# A nanobody against an actinomycete YbaB/EbfC protein

A tryptophan at the end of a Pro-Gly-Gly loop marks this site on a YbaB/EbfC DNA-binding family protein from Actinomycetes. Around it lie short strands, an arginine-rich loop and stretches of helix. All structures and outcomes here were computed rather than measured, so real binding may differ.

Target sequence: MQTLLDRYEQATQRLPIAVTSPGGWVTVRRSETGEVSVTLRRHTLARITERELAAELRHALNDAYRTYRDECRKLRRAIFGPDYDEIHTRSGEWAPDISR

Starting nanobody: QVQLVESGGGLVRPGGSLRLSCAASGSDVIFDLMGWYRQAPGKQRELVARITSDGIPGYADSVKGRFTISRDNAKNAVYLQMNSLKPEDTAVYYCNALLDDPDDDEYWGQGTQVTVSS

Backbone model:
Amino acid sequence: MQTLLDRYEQATQRLPIAVTSPGGWVTVRRSETGEVSVTLRRHTLARITERELAAELRHALNDAYRTYRDECRKLRRAIFGPDYDEIHTRSGEWAPDISR
Amino acid sequence: QVQLVESGGGLVRPGGSLRLSCAASGSDVIFDLMGWYRQAPGKQRELVARITSDGIPGYADSVKGRFTISRDNAKNAVYLQMNSLKPEDTAVYYCNALLDDPDDDEYWGQGTQVTVSS
């Protein structure tokens, strides 16, 4: 169990992602060290309005979060198996049995 | 003179798959962005997916998880793998490419029809 939790934590901590906004103006990256960067396509500030940039940024950040979340769910399923997709404690009696 | 040529459209049943291709001719310049738009009858043209020159994709919410964009810089080409197709995906699909220059030159293909129907 501790070894499986360590594998999961290690895998999620090192999980890289990269997404670009629908218009391609904003790219969000997460590195293998967990560093997050946001870059703009060249000439973005000369080509689109502040409102358009804000929308592109919101979409890219939301998409990066959803992508990270979904990849973490895949890792959880791969490491713990499908029966542990939902981690929960039965009411007041015991914690989920993840020692196996 | 740059020309974008699409291929791979057609008729397919719901749940089916198609792969669209688009190749640029008339230039060996690597485009900064390549991608796909689509337009259904009576609707505005909408972005489907784009991919940067270093392979970072972006998708419209309506296709995320079902469509995959990729590119081959050596062939100056972009591809759209469309899986789990729905009748709502019926549209003319247009290839689009942008240069990274001060004028932000933009190129469009002629379109390829995708029809998803029983």
């Amino acid at each position: 169990m501790q070894t499986l939790l360590d594998r999961y934590e290690q895998a999620t901590q090192r999980l890289p992602i990269a997404v670009t906004s629908p218009g391609g103006w904003v790219t969000v990256r997460r590195s293998e060290t967990g560093e997050v960067s946001v870059t703009l396509r060249r000439h973005t500030l000369a080509r689109i309005t502040e409102r358009e940039l804000a929308a592109e940024l919101r979409h890219a950040l939301n998409d990066a979060y959803r992508t990270y979340r979904d990849e973490c769910r895949k890792l959880r399923r791969a490491i713990f198996g499908p029966d542990y997709d939902e981690i929960h404690t039965r009411s007041g009696e015991w914690a989920p049995d993840i020692s196996r | 003179q740059v020309q974008l040529v699409e291929s791979g459209g057609g008729l397919v049943r719901p749940g089916g798959s198609l792969r669209l291709s688009c190749a640029a001719s008339g230039s060996d310049v690597i485009f900064d962005l390549m991608g796909w738009y689509r337009q259904a009858p009576g609707k505005q043209r909408e972005l489907v997916a784009r991919i940067t020159s270093d392979g970072i994709p972006g998708y419209a919410d309506s296709v995320k998880g079902r469509f995959t964009i990729s590119r081959d810089n050596a062939k100056n080409a972009v591809y759209l793998q469309m899986n789990s197709l729905k009748p709502e995906d019926t549209a003319v699909y247009y290839c689009n490419a942008l240069l990274d220059d001060p004028d932000d030159d933009e190129y469009w293909g002629q379109g390829t029809q995708v029809t998803v129907s029983s």

Numbering runs sequentially along each chain, not by an antibody scheme. Initially, the binder's CDR2 lay along the target's Ala18–Thr20 strand, while CDR1 and the acidic CDR3 faced the target's Arg41, Arg42 and Arg47. Each round mutated the parent sequence, the best binder up to that point.

## Round 1: Ile56→Ser/Gly58→Ala

Ile56→Ser/Gly58→Ala sent computed binding sharply down. In CDR2, Ile56 had packed against the target's Ala18, Val19, Thr20 and Thr27, while Gly58 only grazed Thr20 and Ser21. The variant could not be placed reliably. Serine probably covered too little of the strand surface, although the two mutations were not separated.

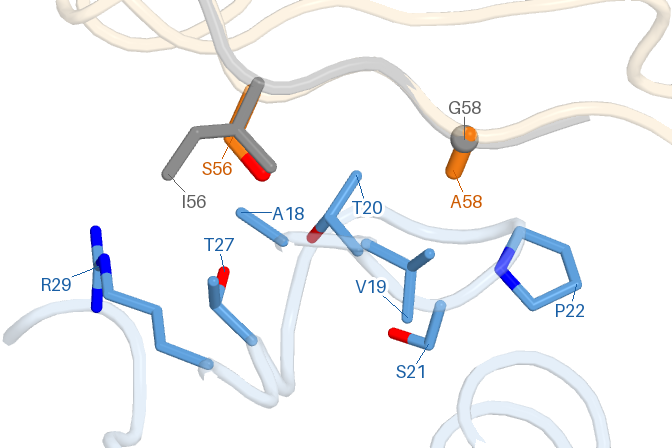
Ile56→Ser/Gly58→Ala overlaid on the parent's pose near target Ala18–Pro22 and Thr27, with old side chains gray, new ones orange and target residues blue. Throughout, dashed lines are the polar contacts of just the one model drawn; the discussion ignores those that don't recur across predictions.

## Round 2: Asp101→Asn/Asp104→Gln

With Asp101→Asn/Asp104→Gln, computed binding held level and the parent sequence stayed. Position 101 of CDR3 remained peripheral. Asp104 had formed salt bridges with the target's Arg41 and Arg47, whereas Gln104 hydrogen-bonded to Arg47 and still packed against it. The binder's Glu106 gained a bridge to Arg47, perhaps compensating.

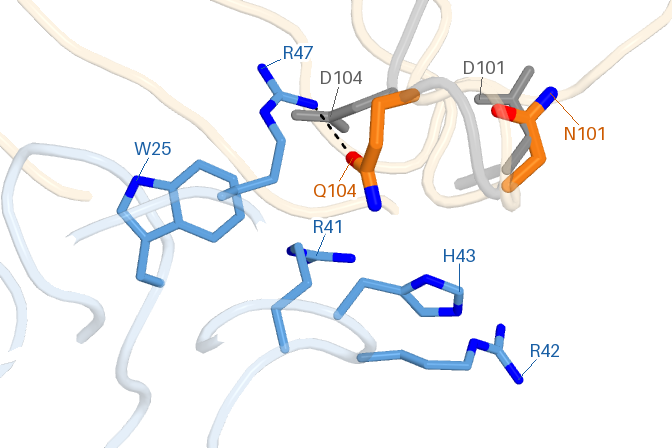
Asp101→Asn/Asp104→Gln beside target Arg41, His43 and Arg47.

## Round 3: Leu33→Glu

Leu33→Glu scored far below the parent sequence. This CDR1 leucine had rested on the target's Gly24 and Arg41, and no dependable pose emerged with glutamate. Despite the nearby positive charge, the spot seems to favor nonpolar packing over a carboxylate that must shed water.

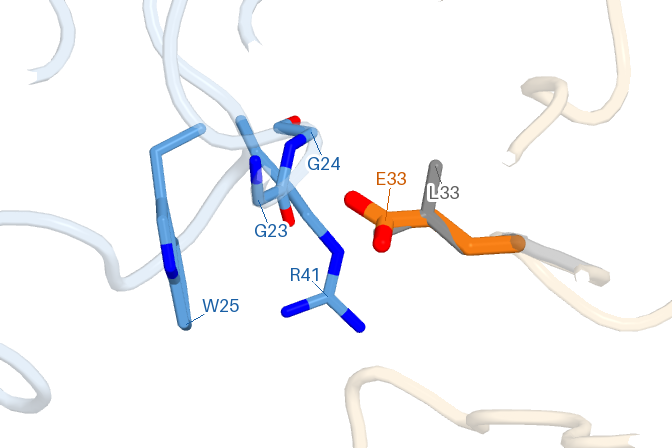
Leu33→Glu overlaid on the parent's pose near target Gly24, Trp25 and Arg41.

## Round 4: Asp32→Gln/Asp104→Gln

Computed binding went down with Asp32→Gln/Asp104→Gln, and the pose became uncertain. Both aspartates had formed salt bridges with the target's Arg41. Gln104 had been tolerated in round 2, so either CDR1's Asp32 mattered more or losing both partners of that arginine was too much.

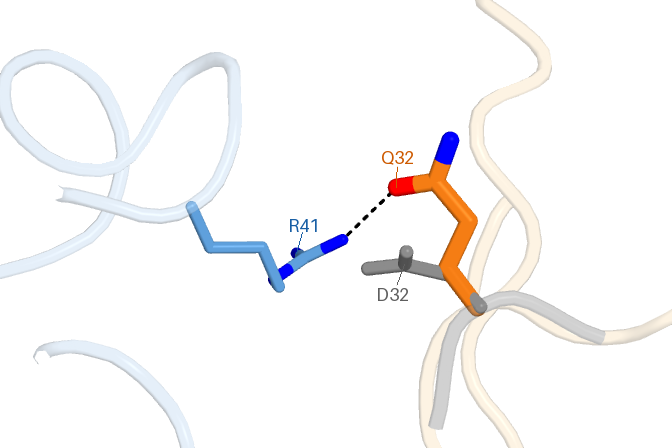
Asp32→Gln/Asp104→Gln, viewed at position 32 beside target Arg41.

## Round 5: Thr52→Asn/Leu98→Gly

The Thr52→Asn/Leu98→Gly variant scored below the parent sequence. Thr52 in CDR2 had only brushed the target's Thr20, while Leu98 in CDR3 had packed on Arg41. Glycine may have removed useful packing or loosened the loop, but without a trustworthy pose neither mutation could be singled out.

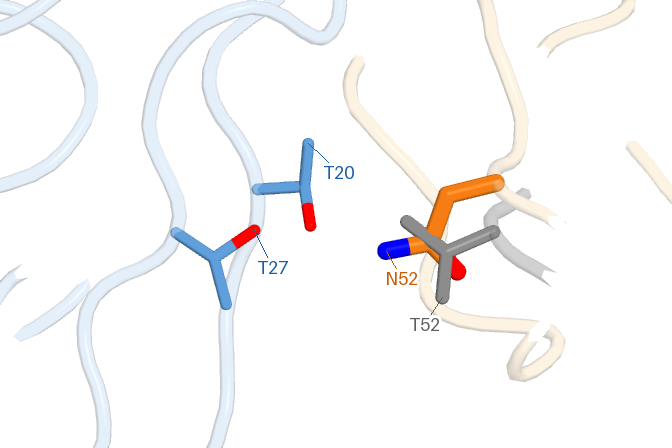
Thr52→Asn/Leu98→Gly, viewed at position 52 beside target Thr20 and Thr27.

## Round 6: Asp101→Thr

Asp101→Thr left computed binding about the same and was not kept. Asp101 had skimmed the target's His43 and Arg47. Thr101 made a backbone hydrogen bond to Arg47, and the binder's Asp100 gained a salt bridge there. Position 101 apparently did not need its charge.

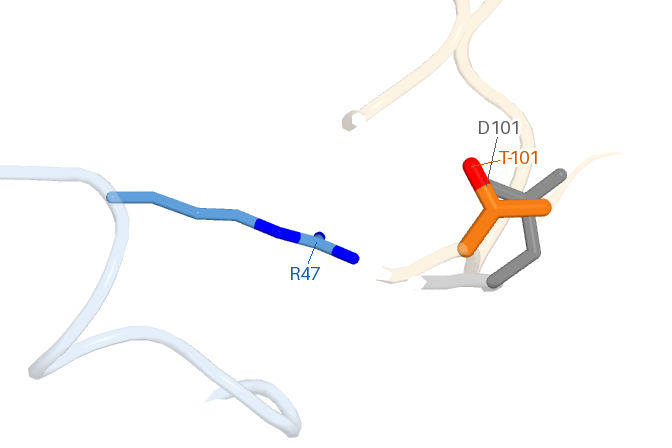
Asp101→Thr beside target Arg47.

## Round 7: Leu33→Pro

Leu33→Pro lowered computed binding and left the binder's placement in doubt. Proline is nonpolar, but it is short and constrains the backbone, so it probably could not reproduce leucine's fit against the target's Gly24 and Arg41.

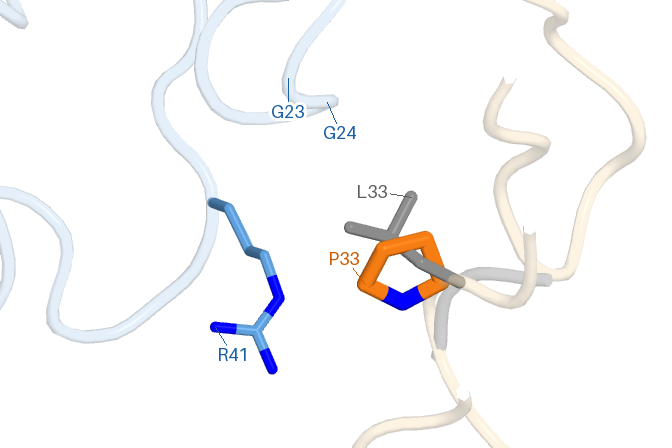
Leu33→Pro near target Gly23, Gly24 and Arg41.

## Round 8: Gly58→Ser

Gly58→Ser scored level with the parent sequence, which was retained. Where glycine had made little contact, serine packed on the target's Thr20 and hydrogen-bonded to its backbone. The binder's Arg50 gained a bond to the target's Pro22 backbone, but Pro57 lost its own to Thr20. These changes may have cancelled out.

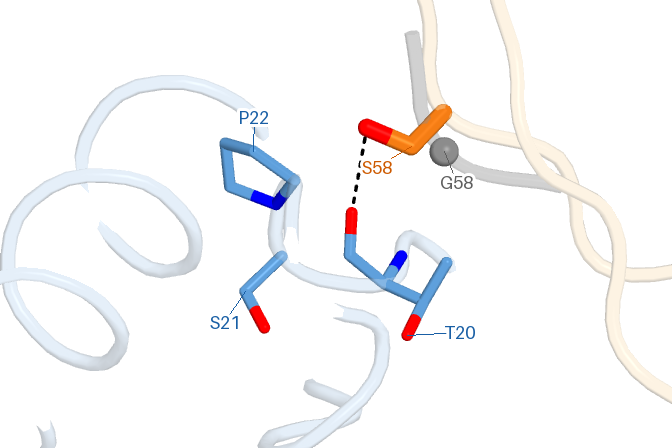
Gly58→Ser beside target Thr20, Ser21 and Pro22.

## Round 9: Asp100→Phe

Computed binding fell with Asp100→Phe. The CDR3 aspartate had packed against the target's Arg42 and formed a salt bridge with it. An aromatic ring can stack on arginine, but no convincing pose appeared, suggesting that the charge or small size mattered.

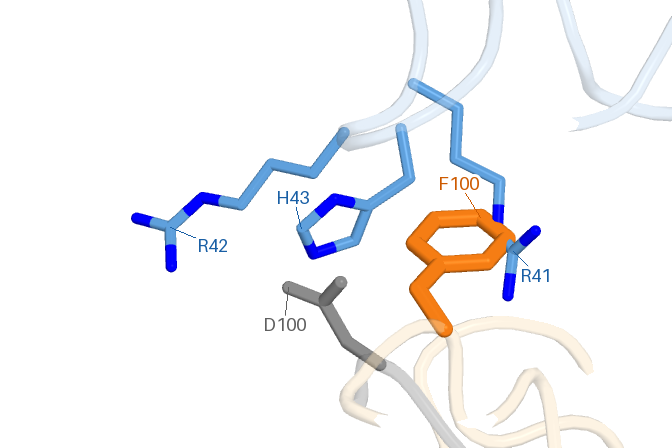
Asp100→Phe overlaid on the parent's pose near target Arg41, Arg42 and His43.

## Round 10: Ile56→Asp

Ile56→Asp scored below the parent sequence, with no settled pose. Aspartate would put a charge where isoleucine had covered the target's Ala18, Val19, Thr20 and Thr27. This single mutation supported the inference from round 1 that the patch prefers a hydrophobic partner.

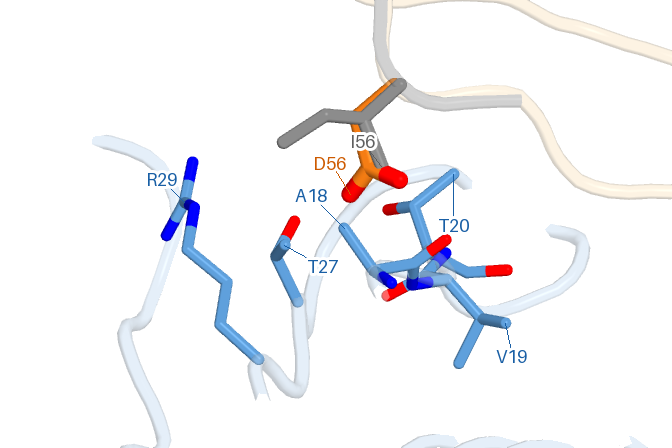
Ile56→Asp overlaid on the parent's pose near target Ala18–Thr20, Thr27 and Arg29.

## Round 11: Asp100→Trp

Asp100→Trp took computed binding down, and the arrangement of the complex was unclear. Like phenylalanine, tryptophan could not supply aspartate's salt bridge to the target's Arg42, and its larger ring apparently offered no adequate substitute.

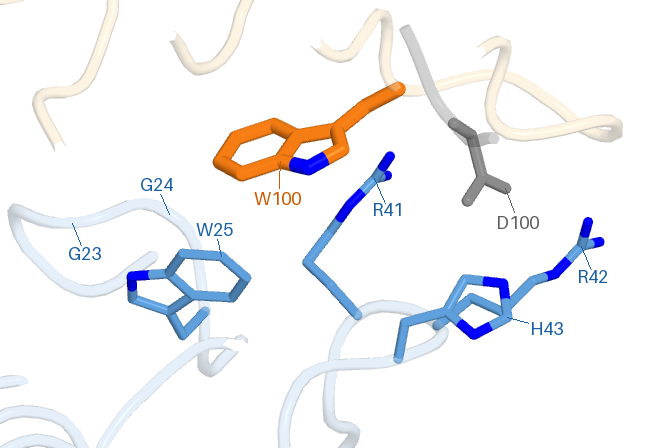
Asp100→Trp near target Trp25, Arg41, Arg42 and His43.

## Round 12: Asp104→Ile

Asp104→Ile sent computed binding sharply up and became the parent sequence. Salt bridges from position 104 to the target's Arg41 and Arg47 gave way to a backbone hydrogen bond to Arg47. The binder's Asp32 and Leu99 gained backbone hydrogen bonds to Arg41 and Arg47 respectively, Leu98 packed on the target's Trp25, and Asp100 lost its bridge to Arg42.

Isoleucine's own contacts did not explain so large a gain. The glutamine variant in round 2 had brought none, so hydrophobicity or branching, beyond charge removal, may have helped CDR3 resettle.

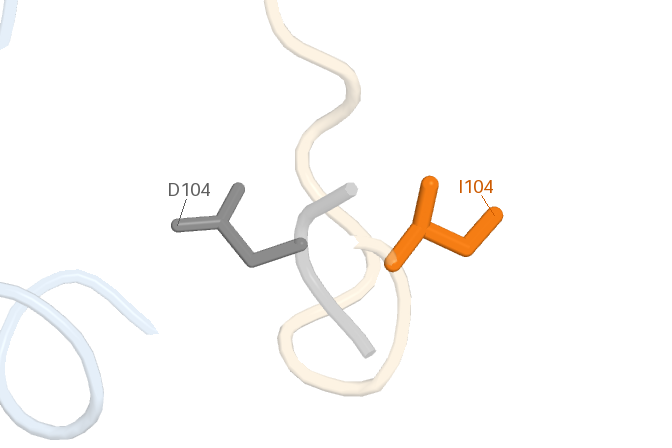
Asp104→Ile with the earlier binder overlaid on the variant's pose and no target residue close enough to draw.

## Round 13: Thr52→Ile/Pro57→Gln

Thr52→Ile/Pro57→Gln scored far below the parent sequence and yielded no reliable pose. Thr52 had by now packed on the target's Thr20, and Pro57 had bonded to it backbone to backbone. Extra bulk at 52 or lost rigidity at 57 could each have disturbed this CDR2 pairing.

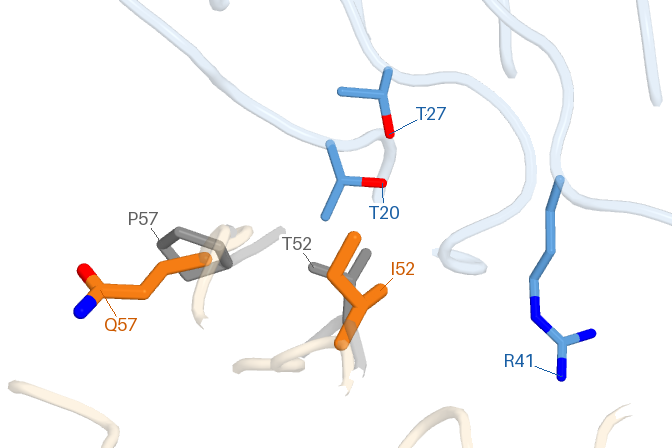
Thr52→Ile/Pro57→Gln with target Thr20, Thr27 and Arg41.

## Round 14: Gly58→Tyr/Asp101→Gln

Computed binding went up with Gly58→Tyr/Asp101→Gln, and both mutations were carried forward. Tyrosine packed across the target's Thr20, Ser21, Pro22 and His59, a surface glycine had left largely uncovered. Gln101 lost aspartate's backbone bond to Arg47 and made only slight contact.

The binder's Arg50 shifted its hydrogen bond from the target's Gly23 to Pro22, Asp32 switched from Arg41 to Arg42, and Asp100 gained a bridge to Arg47. The ring's packing was the likelier cause, though tyrosine was not tested alone.

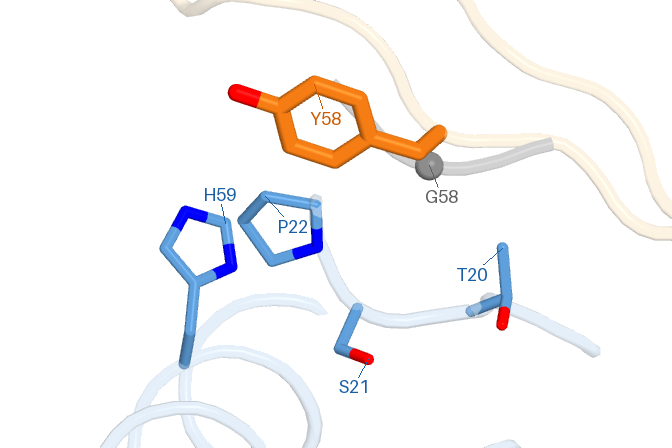
Gly58→Tyr/Asp101→Gln, viewed at position 58 beside target Thr20, Ser21, Pro22 and His59.

## Round 15: Asp103→Ala

Asp103→Ala made no appreciable difference to computed binding and was set aside. Both side chains sat at the fringe of the target's Arg47, so this CDR3 charge seemed to contribute little.

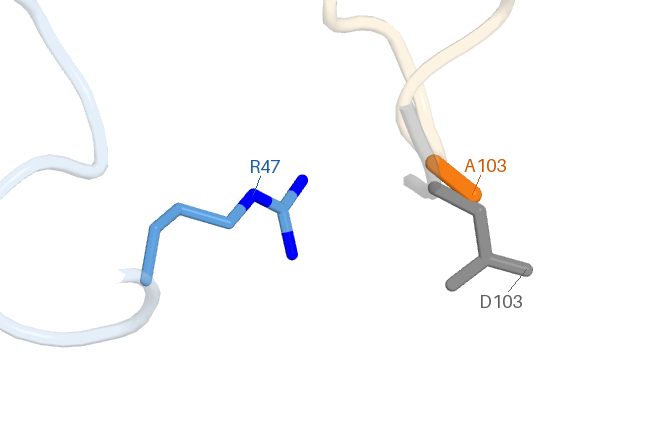
Asp103→Ala beside target Arg47.

## Round 16: Pro57→Gly/Asp100→Asn

Pro57→Gly/Asp100→Asn drove computed binding far down, leaving the pose unresolved. Pro57 had held the backbone bond to the target's Thr20, while Asp100 had bridged Arg41 and Arg47 and made a backbone bond to Arg42. Glycine adds flexibility and asparagine removes charge, so either contact region, or both, may have suffered.

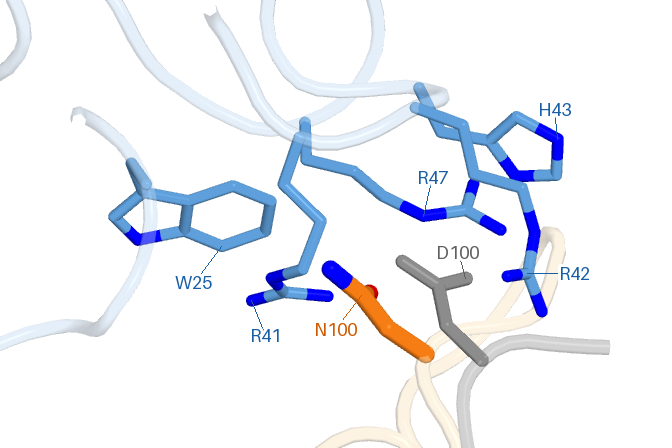
Pro57→Gly/Asp100→Asn overlaid on the parent's pose, viewed at position 100 near target Arg41, Arg42 and Arg47.

## Round 17: Leu98→Val/Pro102→Asp

Leu98→Val/Pro102→Asp scored above the parent sequence and replaced it. Position 98 had no consistent target contact before or after, and position 102 kept its backbone hydrogen bond to the target's Arg47. The contacts did not explain the gain. A change in CDR3 shape or added negative charge near the arginines might.

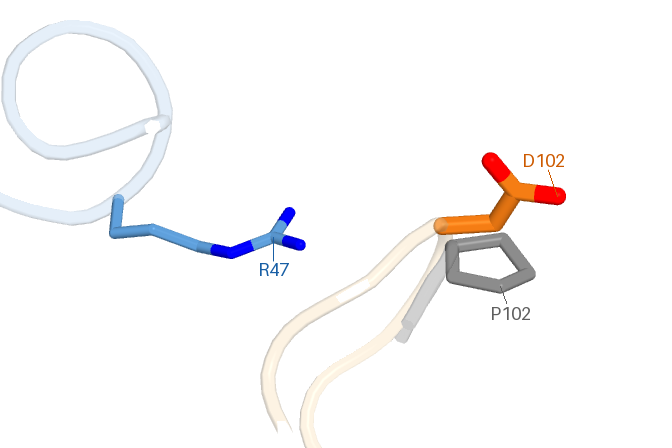
Leu98→Val/Pro102→Asp, viewed at position 102 beside target Arg47.

## Round 18: Tyr58→Gly/Gln101→Asn

With Tyr58→Gly/Gln101→Asn, computed binding dropped steeply. Glycine gave up the packing on the target's Thr20, Ser21, Pro22 and His59, and the binder's Arg50 returned from Pro22 to Gly23. Asn101 lost the backbone bond to Arg47 that Gln101 had acquired, while Asp100 lost its contacts with His43 and Arg47. The result fitted an important role for tyrosine without isolating it.

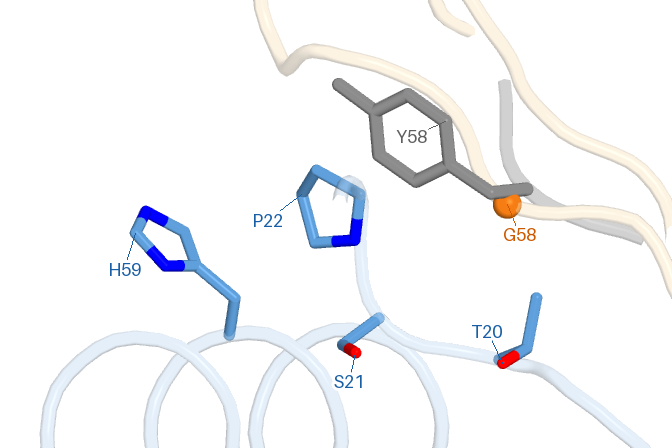
Tyr58→Gly/Gln101→Asn, viewed at position 58 beside target Thr20, Ser21, Pro22 and His59.

## The resulting design

The best design came from round 17 and carried Gly58→Tyr/Leu98→Val/Asp101→Gln/Pro102→Asp/Asp104→Ile. It scored far above the start, with a confidently predicted interface.

Final nanobody: QVQLVESGGGLVRPGGSLRLSCAASGSDVIFDLMGWYRQAPGKQRELVARITSDGIPYYADSVKGRFTISRDNAKNAVYLQMNSLKPEDTAVYYCNAVLDQDDIDEYWGQGTQVTVSS

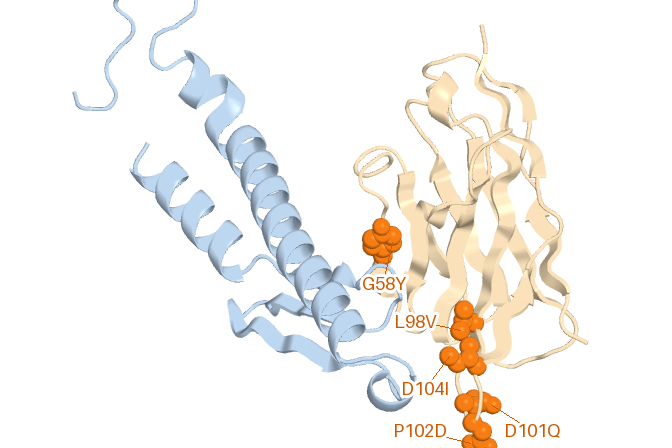
The final complex, with the target pale blue, the binder pale orange and side chains that differ from the start as orange spheres.

## What this target wants

The predictions favored close packing over the target's strands and Pro22 loop. In the binder, that meant hydrophobic Ile56 over Ala18–Thr20 and Thr27, Leu33 against Gly24 and Arg41, and probably an aromatic ring at 58 reaching Pro22 and His59. Thr52 and Pro57 held the target's Thr20, and every paired mutation that changed either scored lower.

Around the target's arginines, the predictions favored selective use of charge. Binder position 100 did best as aspartate, finally bridging Arg41 and Arg47. Position 104 did best as isoleucine, finally packing on Arg47 while 101 and 102 bonded to that arginine through the backbone. Position 103 did not need an acid. The binder's Leu47, Arg50, Asp54, Asp61 and Lys64 met the target's Pro22 side chain, Pro22 backbone, Arg29, Arg66 and Asp63 respectively, but were never varied.

The predictions argued against acids at binder positions 33 and 56, proline at 33 and aromatic rings at 100. They also cautioned against trimming 58 back to glycine or loosening the backbone at 57, although both warnings rested on paired mutations.